User: My target is a GntR family transcriptional regulator from Flavobacteriaceae, and a nanobody is modelled against a helical patch on it.

Target: MVQKITLRDQVKNFLQDQMINGELSFGERISLPVLAKKLNVSVTPIREALTQLQHADIVEAIPNRGFFLPQPNIEKVSELYPIIANLEYLGVSESSYNKKDIDTLEKLFEKENSYNNPVDRIQSDIKFHQILLKNYKNDSLKNILYDLKLRVFIYEFYYMKDANLAKVSSDYHKNVIASIKNGNTLKAAELIKESWLTSIPFIQGYFKQKTS

Starting nanobody: QVQLQESGGGLVAAGGSLRLSCAASGNFEKILYMGWYRQAPGKERELVASITSVGNTIYADSVKGRFTISRDNAKNTVYLAMASLKPEDTAVYYCAAWVEQKSSKGPLFYTVKFYWGQGTQVTVSS

The two are predicted to dock like this:
């Protein structure tokens, strides 16, 4: 029998979808009635799930105001992105890729070049990273990465709004594929780590201008 | 620590050309990004051009088609070829690098930081 995903996991997936579709952004209120309706449950278990996500720093609770996505915090970008970068380095460096995996990555990359909006771009990026890690056997690492990425998807949405920055991301993907094709998985892992670290100053610069 | 050494500035007539270079040295894991910024008197420092370790380039609109950035990863050196120079290009040009440094606290505490050169003056006479 297939294990059902928890309500907390269903709420995580819904929040991710809202963020990458541009329907939920920094500092916005999370609607418990909308969640309850979408997930076909009452509001009480939704509140319990959001409280668990608050303890995981994915959402914030404001007394008498409800649950919200956190405000932008450029110091958190400096903290979270290096962790994500190093965990993906580990996962990719210990992965193996066959010809079917490479063909899948190449097809995704070819479509990525035609995208001109942040929704398609971030969905493509998420899929690219999923394929890179699909054969990695440590589910604990993948679960940690998912939670960390959930805290940063909204920063990635703003990054992908800029066509120049989306091109930076695509060029890293191109070089990752090339490295895998040459049998150099360690270089591919280094490039993935570099991609995450290279994003930091661009994201911080964007939000520094908005807050000043 | 990382040190950035610029060279190639000077005085040139309008329509002329200059080539700036910047070499990075010191203790680092990886130089992720290198670029050129400029600051005219009384103005804020602005990006001119940047280049990533995989060769992706970004240019300010005001210099597109006239300036070309390139990078030699083996030498940790960035170049800015400036052509068709205009008096409004007059500024102090700064090399900058986004650098991954090894952290003394362990691998999950890696530090990434901007480093700046001392600057080189470019003056374009009308």
């Amino acid at each position: 029998m297939v294990q059902k995903i928890t309500l907390r996991d269903q709420v995580k997936n819904f929040l991710q979808d809202q963020m990458i579709n541009g329907e939920l952004s920094f500092g916005e209120r999370i609607s418990l009635p909308v969640l309850a309706k979408k997930l076909n449950v009452s509001v009480t278990p939704i509140r319990e799930a959001l409280t668990q996500l608050q303890h995981a720093d994915i959402v914030e609770a404001i007394p008498n105001r409800g649950f919200f996505l956190p405000q932008p915090n450029i110091e958190k970008v400096s903290e979270l992105y290096p962790i994500i970068a190093n965990l993906e380095y580990l996962g990719v460096s210990e992965s193996s890729y066959n010809k079917k995996d490479i063909d899948t990555l190449e097809k995704l990359f070819e479509k990525e070049n035609s995208y001109n909006n942040p929704v398609d771009r971030i969905q493509s990026d998420i899929k690219f990273h999923q394929i890179l890690l699909k054969n990695y056997k440590n589910d604990s690492l993948k679960n940690i990465l998912y939670d960390l990425k959930l805290r940063v998807f909204i920063y990635e949405f703003y990054y992908m709004k800029d066509a120049n920055l989306a091109k930076v991301s695509s060029d890293y993907h191109k070089n990752v594929i090339a490295s895998i094709k040459n049998g150099n998985t360690l270089k591919a892992a280094e490039l993935i780590k570099e991609s995450w670290l290279t994003s930091i100053p661009f994201i911080q610069g964007y939000f520094k201008q908005k807050t000043s | 620590q990382v040190q950035l050494q610029e060279s190639g500035g000077g005085l040139v007539a309008a329509g002329g050309s200059l080539r700036l270079s910047c070499a990075a040295s010191g203790n680092f894991e990886k130089i992720l990004y290198m670029g050129w910024y400029r600051q005219a008197p009384g103005k804020e420092r602005e990006l001119v051009a940047s280049i990533t370790s995989v060769g992706n380039t970004i240019y300010a609109d005001s210099v597109k088609g006239r300036f070309t950035i390139s990078r030699d990863n083996a030498k940790n050196t960035v170049y800015l070829a400036m052509a068709s120079l205009k008096p409004e290009d007059t500024a102090v040009y700064y090399c900058a690098a986004w650098v991954e440094q090894k952290s003394s606290k362990g691998p999950l505490f890696y530090t990434v930081k901007f480093y700046w050169g001392q600057g080189t003056q470019v003056t374009v006479s009308s």

Advisor: The structures and outcomes here are all predictions, with no affinity measurements behind them. Numbering runs sequentially along each chain, not by an antibody scheme. Swaps are always in the binder.

User: Y110 in CDR3 only grazes target N86. How would Y110T fare against the start?

Advisor: Likely far better, so it becomes the baseline. T110 hydrogen-bonds to target N86 and rests against P82 and L197. A short, branched side chain probably fits where the ring cannot.

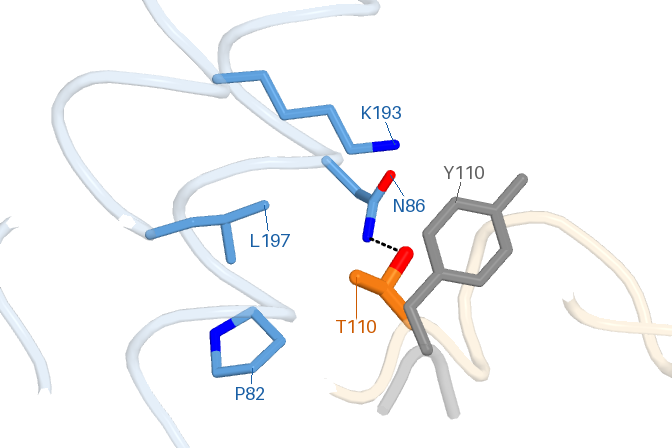
Y110T beside target P82, N86, K193 and L197, with the old side chain gray, the new orange and the target blue. Only one of the repeated predictions is pictured each time, with dashes for its possible hydrogen bonds; the description keeps to bonds found in a majority of the models.

User: What do K30Y, Y33F, I58R and L108G do to affinity? K30 forms a salt bridge with target E194, Y33 touches P201 and F202, I58 meets N164 and F202, and L108 meets N86.

Advisor: They sharply lower predicted affinity. The mutant has no reliable pose, so contacts cannot tell us which swap is responsible.

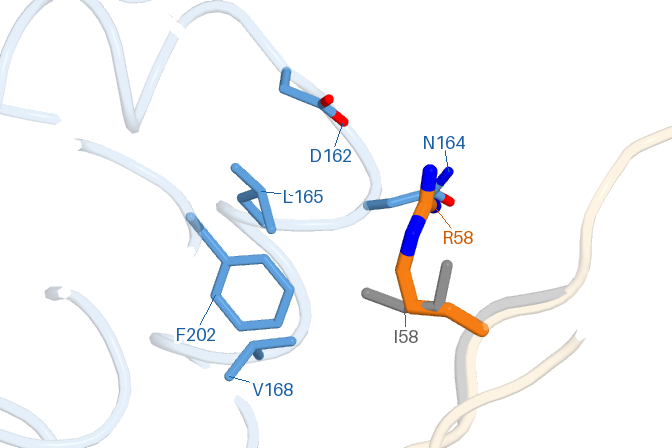
I58R, laid onto the baseline pose, near target D162, N164, L165, V168 and F202.

User: Do Y33H, V54P, I58V and L108Q cost anything? Three positions are those just described, and V54 in CDR2 touches target D171, Y172 and N175.

Advisor: Yes, much predicted binding is lost, again without a trustworthy pose. Proline may distort CDR2, but no swap is isolated.

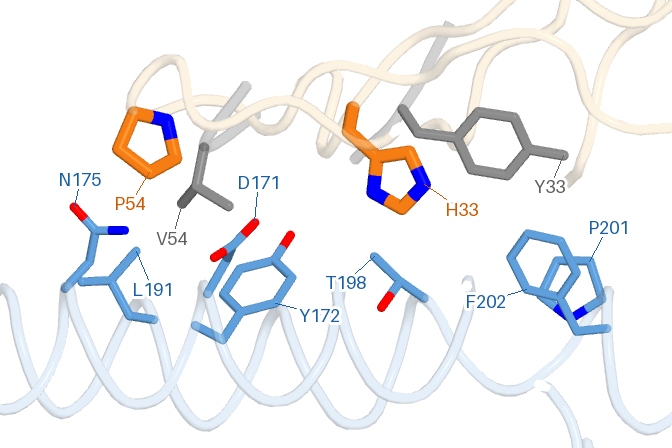
Y33H and V54P with target D171, Y172, N175, P201 and F202.

User: Would you keep a mutant with Y33K, N56T, K105L and T110V? Y33 touches target P201 and F202, N56 meets V168 and hydrogen-bonds to D171, K105 has no stable partner, and T110 bonds to N86.

Advisor: Drop it; predicted binding suffers. K33 loses the target, V110 keeps only P82, and binder W98 and F114 also lose contacts. T56 keeps the D171 bond and adds target K167. A charge beside a nonpolar patch and the missing hydroxyl at 110 are plausible causes.

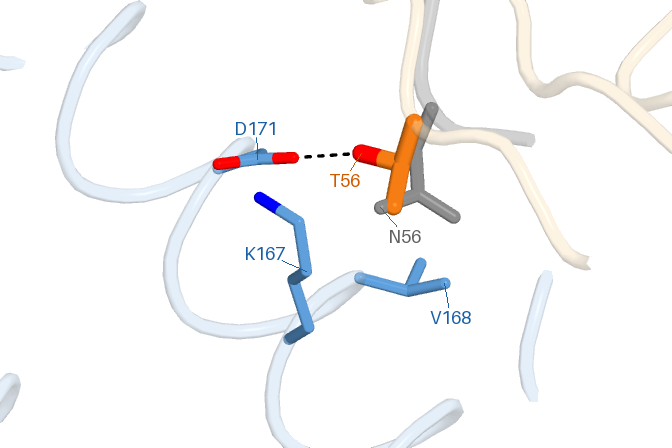
N56T with target K167, V168 and D171.

User: Is V54I with N56T an improvement? Both old residues lie against the target helix carrying D171.

Advisor: Yes, a predicted improvement, and the new baseline. I54 touches target D171 and Y172 but not N175, T56 adds K167 while keeping the D171 bond, and binder T52 reaches V168. The branched pair may fit this helix more snugly, though neither earns sole credit.

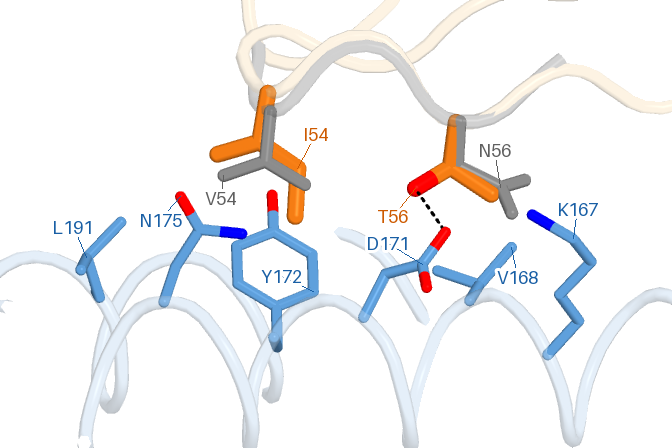
V54I and N56T with target K167, V168, D171, Y172 and N175.

User: Would I regret ordering Y33I, W98Y, E100A and S103N together? Y33 touches target P201 and F202, while W98 meets I200 and P201 and bonds to the L197 backbone. E100 pairs with target K193, and S103 has no lasting contact.

Advisor: Not really; predicted binding is about unchanged, and the baseline stays. I33 meets target T198 and F202, Y98 keeps only P201, and A100 loses the salt bridge. Binder T110 also loses P82 and N86. New packing may offset these losses.

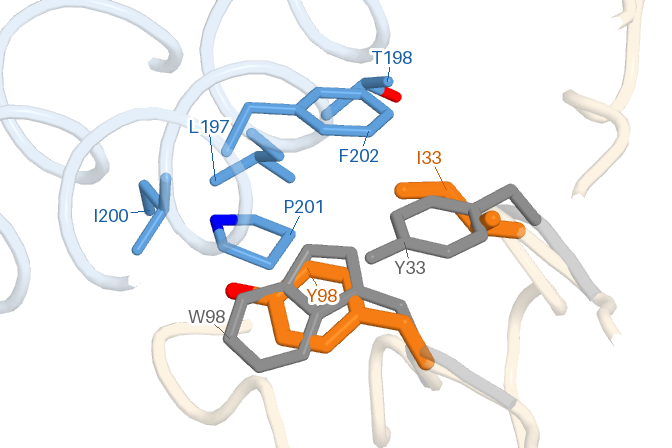
W98Y and Y33I with target L197, T198, I200, P201 and F202.

User: T57 in CDR2 makes no stable contact. How would T57A fare?

Advisor: Likely on par with the baseline, which stays. Alanine makes none either, which probably explains it.

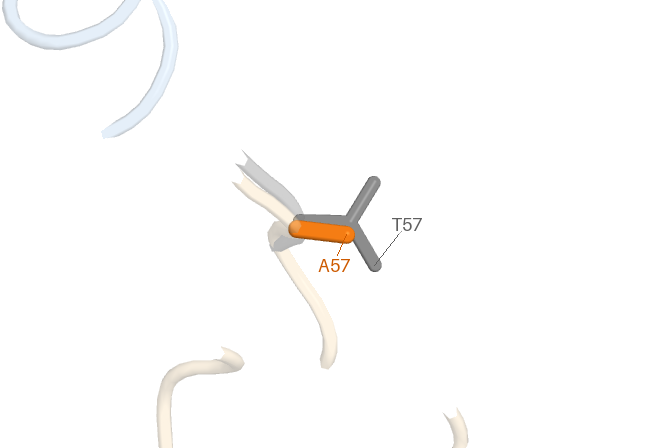
T57A, with no target residue close enough to draw.

User: T56 touches target K167 and V168 and bonds to D171. What does T56Y do to affinity?

Advisor: It lowers predicted affinity. Tyrosine keeps those neighbours without the hydrogen bond, while binder Y33 loses target P201 and I58 loses F202. Its bulk may nudge the binder out of place.

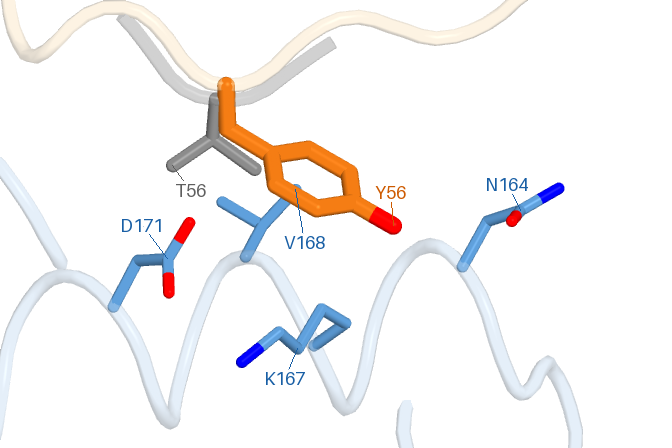
T56Y with target N164, K167, V168 and D171.

User: Do T56D and W98I cost anything? The old residues hydrogen-bond to target D171 and L197, respectively.

Advisor: No cost; predicted binding holds, and the baseline stays. The pose shifts, and D56, though near the like-charged target D171, pairs with K174 and bonds to N175. I98 touches target T198, P201 and F202. The new partners may compensate for the repulsion.

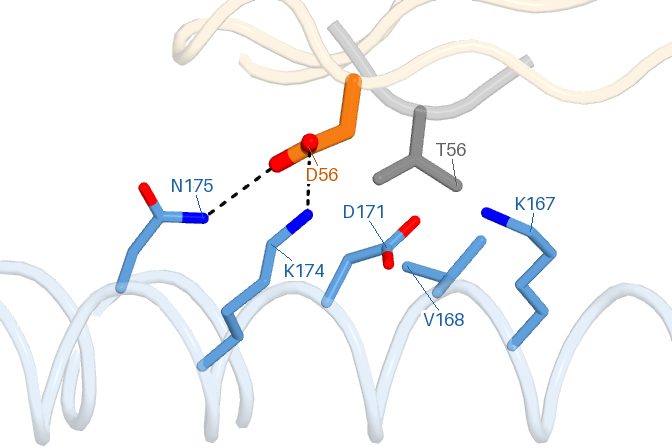
T56D with target K167, V168, D171, K174 and N175.

User: Would you keep P107T with V112W? The P107 backbone bonds to target N86, and V112 touches L197.

Advisor: Drop it; modelled binding suffers. W112 adds target P82, but T107 loses its bond, T110 loses P82 and N86, and E100 loses K193. Either crowding by tryptophan or losing proline's rigidity could unsettle CDR3.

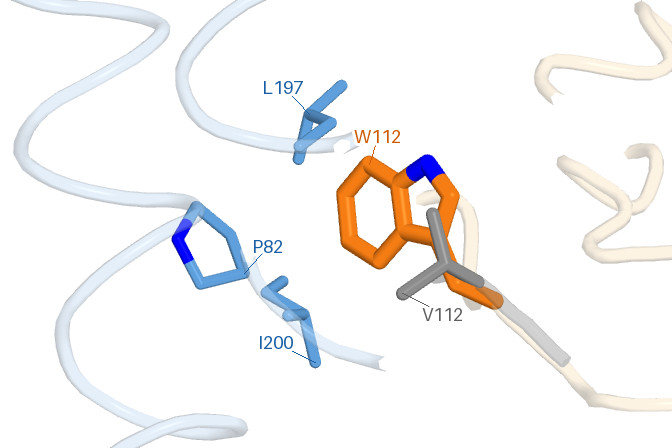
V112W with target P82, L197 and I200.

User: Is a mutant with T52Q, T56D, W98Y and P107S an improvement? T52 touches target V168, and the others bond to D171, L197 and N86, respectively.

Advisor: No, it is a predicted step backward. Q52 keeps target V168 and Y98 keeps the L197 bond, but S107 loses N86. D56 sits near target D171, this time without K174. Unrelieved repulsion or a looser CDR3 may be responsible.

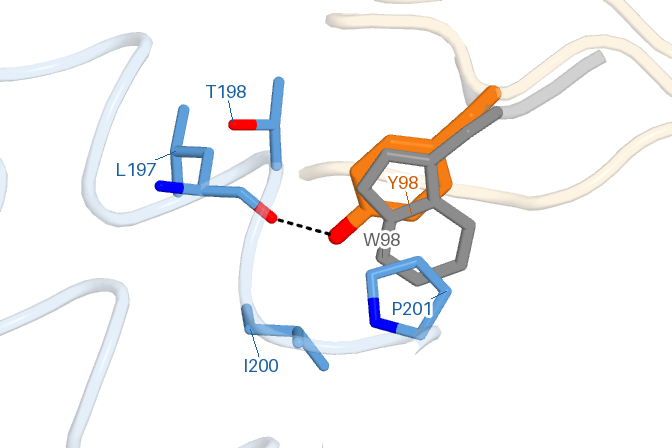
W98Y with target L197, T198, I200 and P201.

User: Would I regret ordering S103N alone, given that S103 has no steady partner?

Advisor: Not really; expected binding is about unchanged, and the baseline stays. N103 also stays off the target, and binder T110 slips from P82 at no apparent cost.

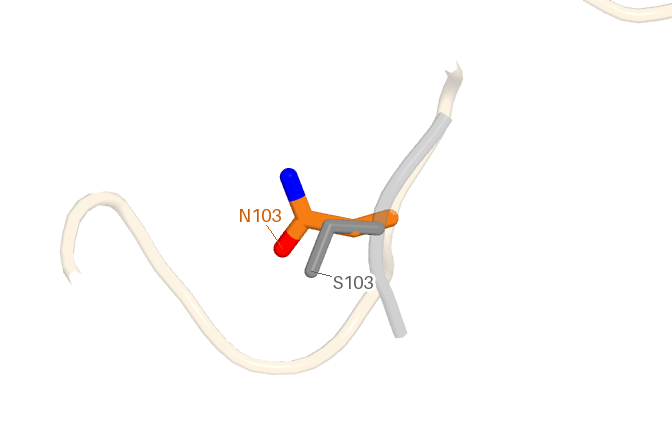
S103N, with no target residue close enough to draw.

User: How would Y33I, T57A, W98Y and F114L fare? All three aromatics touch target P201, while T57 has no partner.

Advisor: Likely better, and this becomes the baseline. I33 spans target T198, P201 and F202, Y98 keeps P201, and E100 gains L197. A57 and L114 make no stable contact, and L32, I58 and T110 each lose some packing. Isoleucine may suit this largely nonpolar patch, but an earlier mutant containing I33 and Y98 was only level, so credit belongs to the combination.

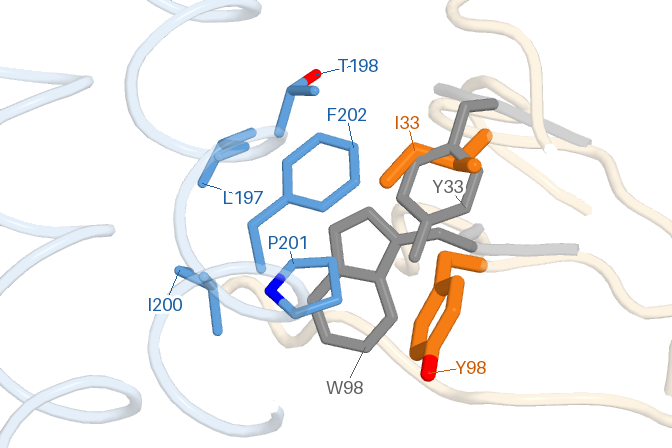
Y33I and W98Y with target L197, T198, I200, P201 and F202.

User: Y98 touches target P201, and S104 has no steady contact. What do Y98W and S104P do to affinity?

Advisor: Nothing meaningful in the prediction, so the baseline stays. W98 touches the same proline and P104 stays clear. Either ring seems adequate at 98.

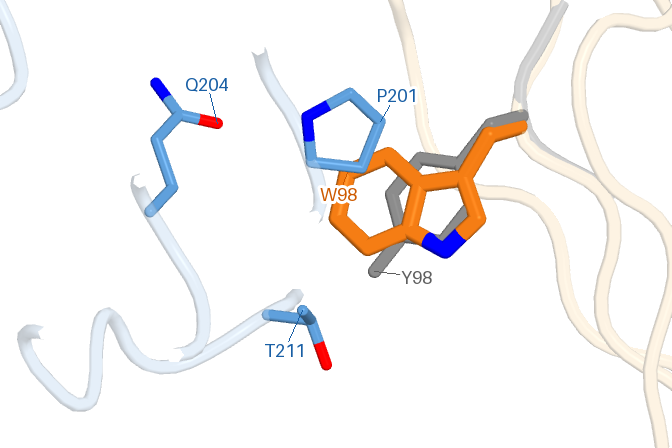
Y98W with target P201, Q204 and T211.

User: Do E100V and T111R cost anything? E100 pairs with target K193 and touches L197, while T111 has no partner.

Advisor: No cost; computed binding holds, and the baseline stays. V100 merely brushes target L197, as R111 does S78. The K193 salt bridge again looks dispensable.

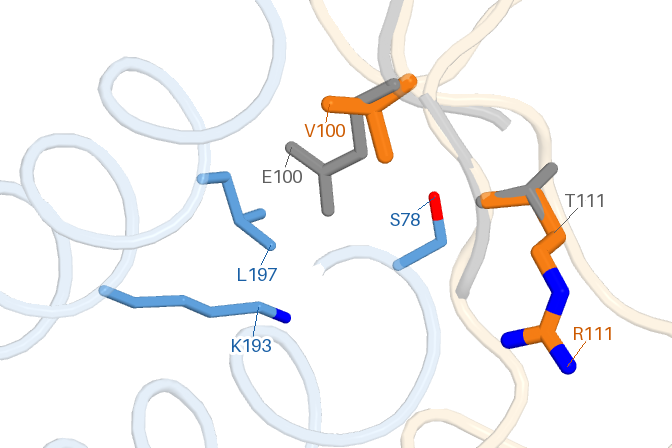
E100V and T111R with target S78, K193 and L197.

User: Would you keep I54Y with L108S? I54 lies against target D171 and Y172, and L108 against I83 and N86.

Advisor: Drop it; predicted binding suffers badly. Y54 meets target Y172, N175 and L191, S108 disengages, and P107 loses its N86 bond, although binder F109 gains P82 and I83. An oversized ring or the loss of leucine's nonpolar grip could explain it.

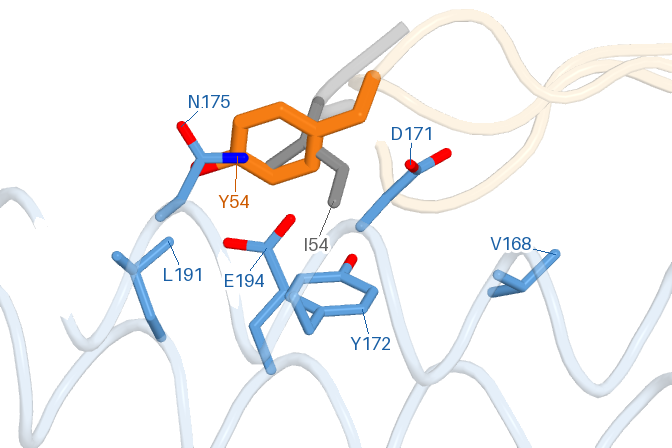
I54Y with target D171, Y172, N175 and L191.

User: Which design comes out best, and what does this target want?

Advisor: The best carries Y33I, V54I, N56T, T57A, W98Y, Y110T and F114L. It has a confidently modelled interface and is predicted to bind far better than the start.

Final nanobody: QVQLQESGGGLVAAGGSLRLSCAASGNFEKILIMGWYRQAPGKERELVASITSIGTAIYADSVKGRFTISRDNAKNTVYLAMASLKPEDTAVYYCAAYVEQKSSKGPLFTTVKLYWGQGTQVTVSS

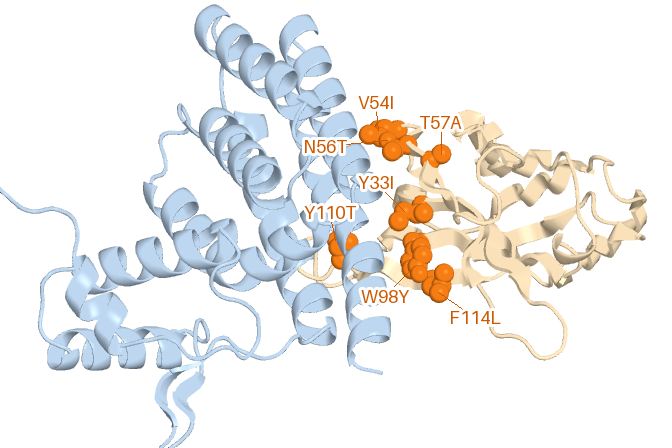
The final complex, with the target pale blue, the binder pale orange and the changed side chains as orange spheres.

The predictions favor compact, branched side chains in CDR2: isoleucine at 54 against target Y172, threonine at 56 bonding to D171, and the original I58 against N164 and F202. The target patch around P201 accepts isoleucine at binder 33 and either tyrosine or tryptophan at 98. Binder K30 and S53 supply polar contacts to target E194, though neither is tested alone.

In CDR3, they favor threonine over tyrosine at 110, the clearest single gain. T110 has no steady contact in the final model, so removing the ring may matter most. They also favor keeping P107 and L108 beside target N86 and I83, while 57, 100 and 103 look tolerant.

They disfavor tyrosine at 56. Less certainly, because these swaps come in groups, they also disfavor lysine at 33, arginine at 58, proline or tyrosine at 54, and tryptophan at 112.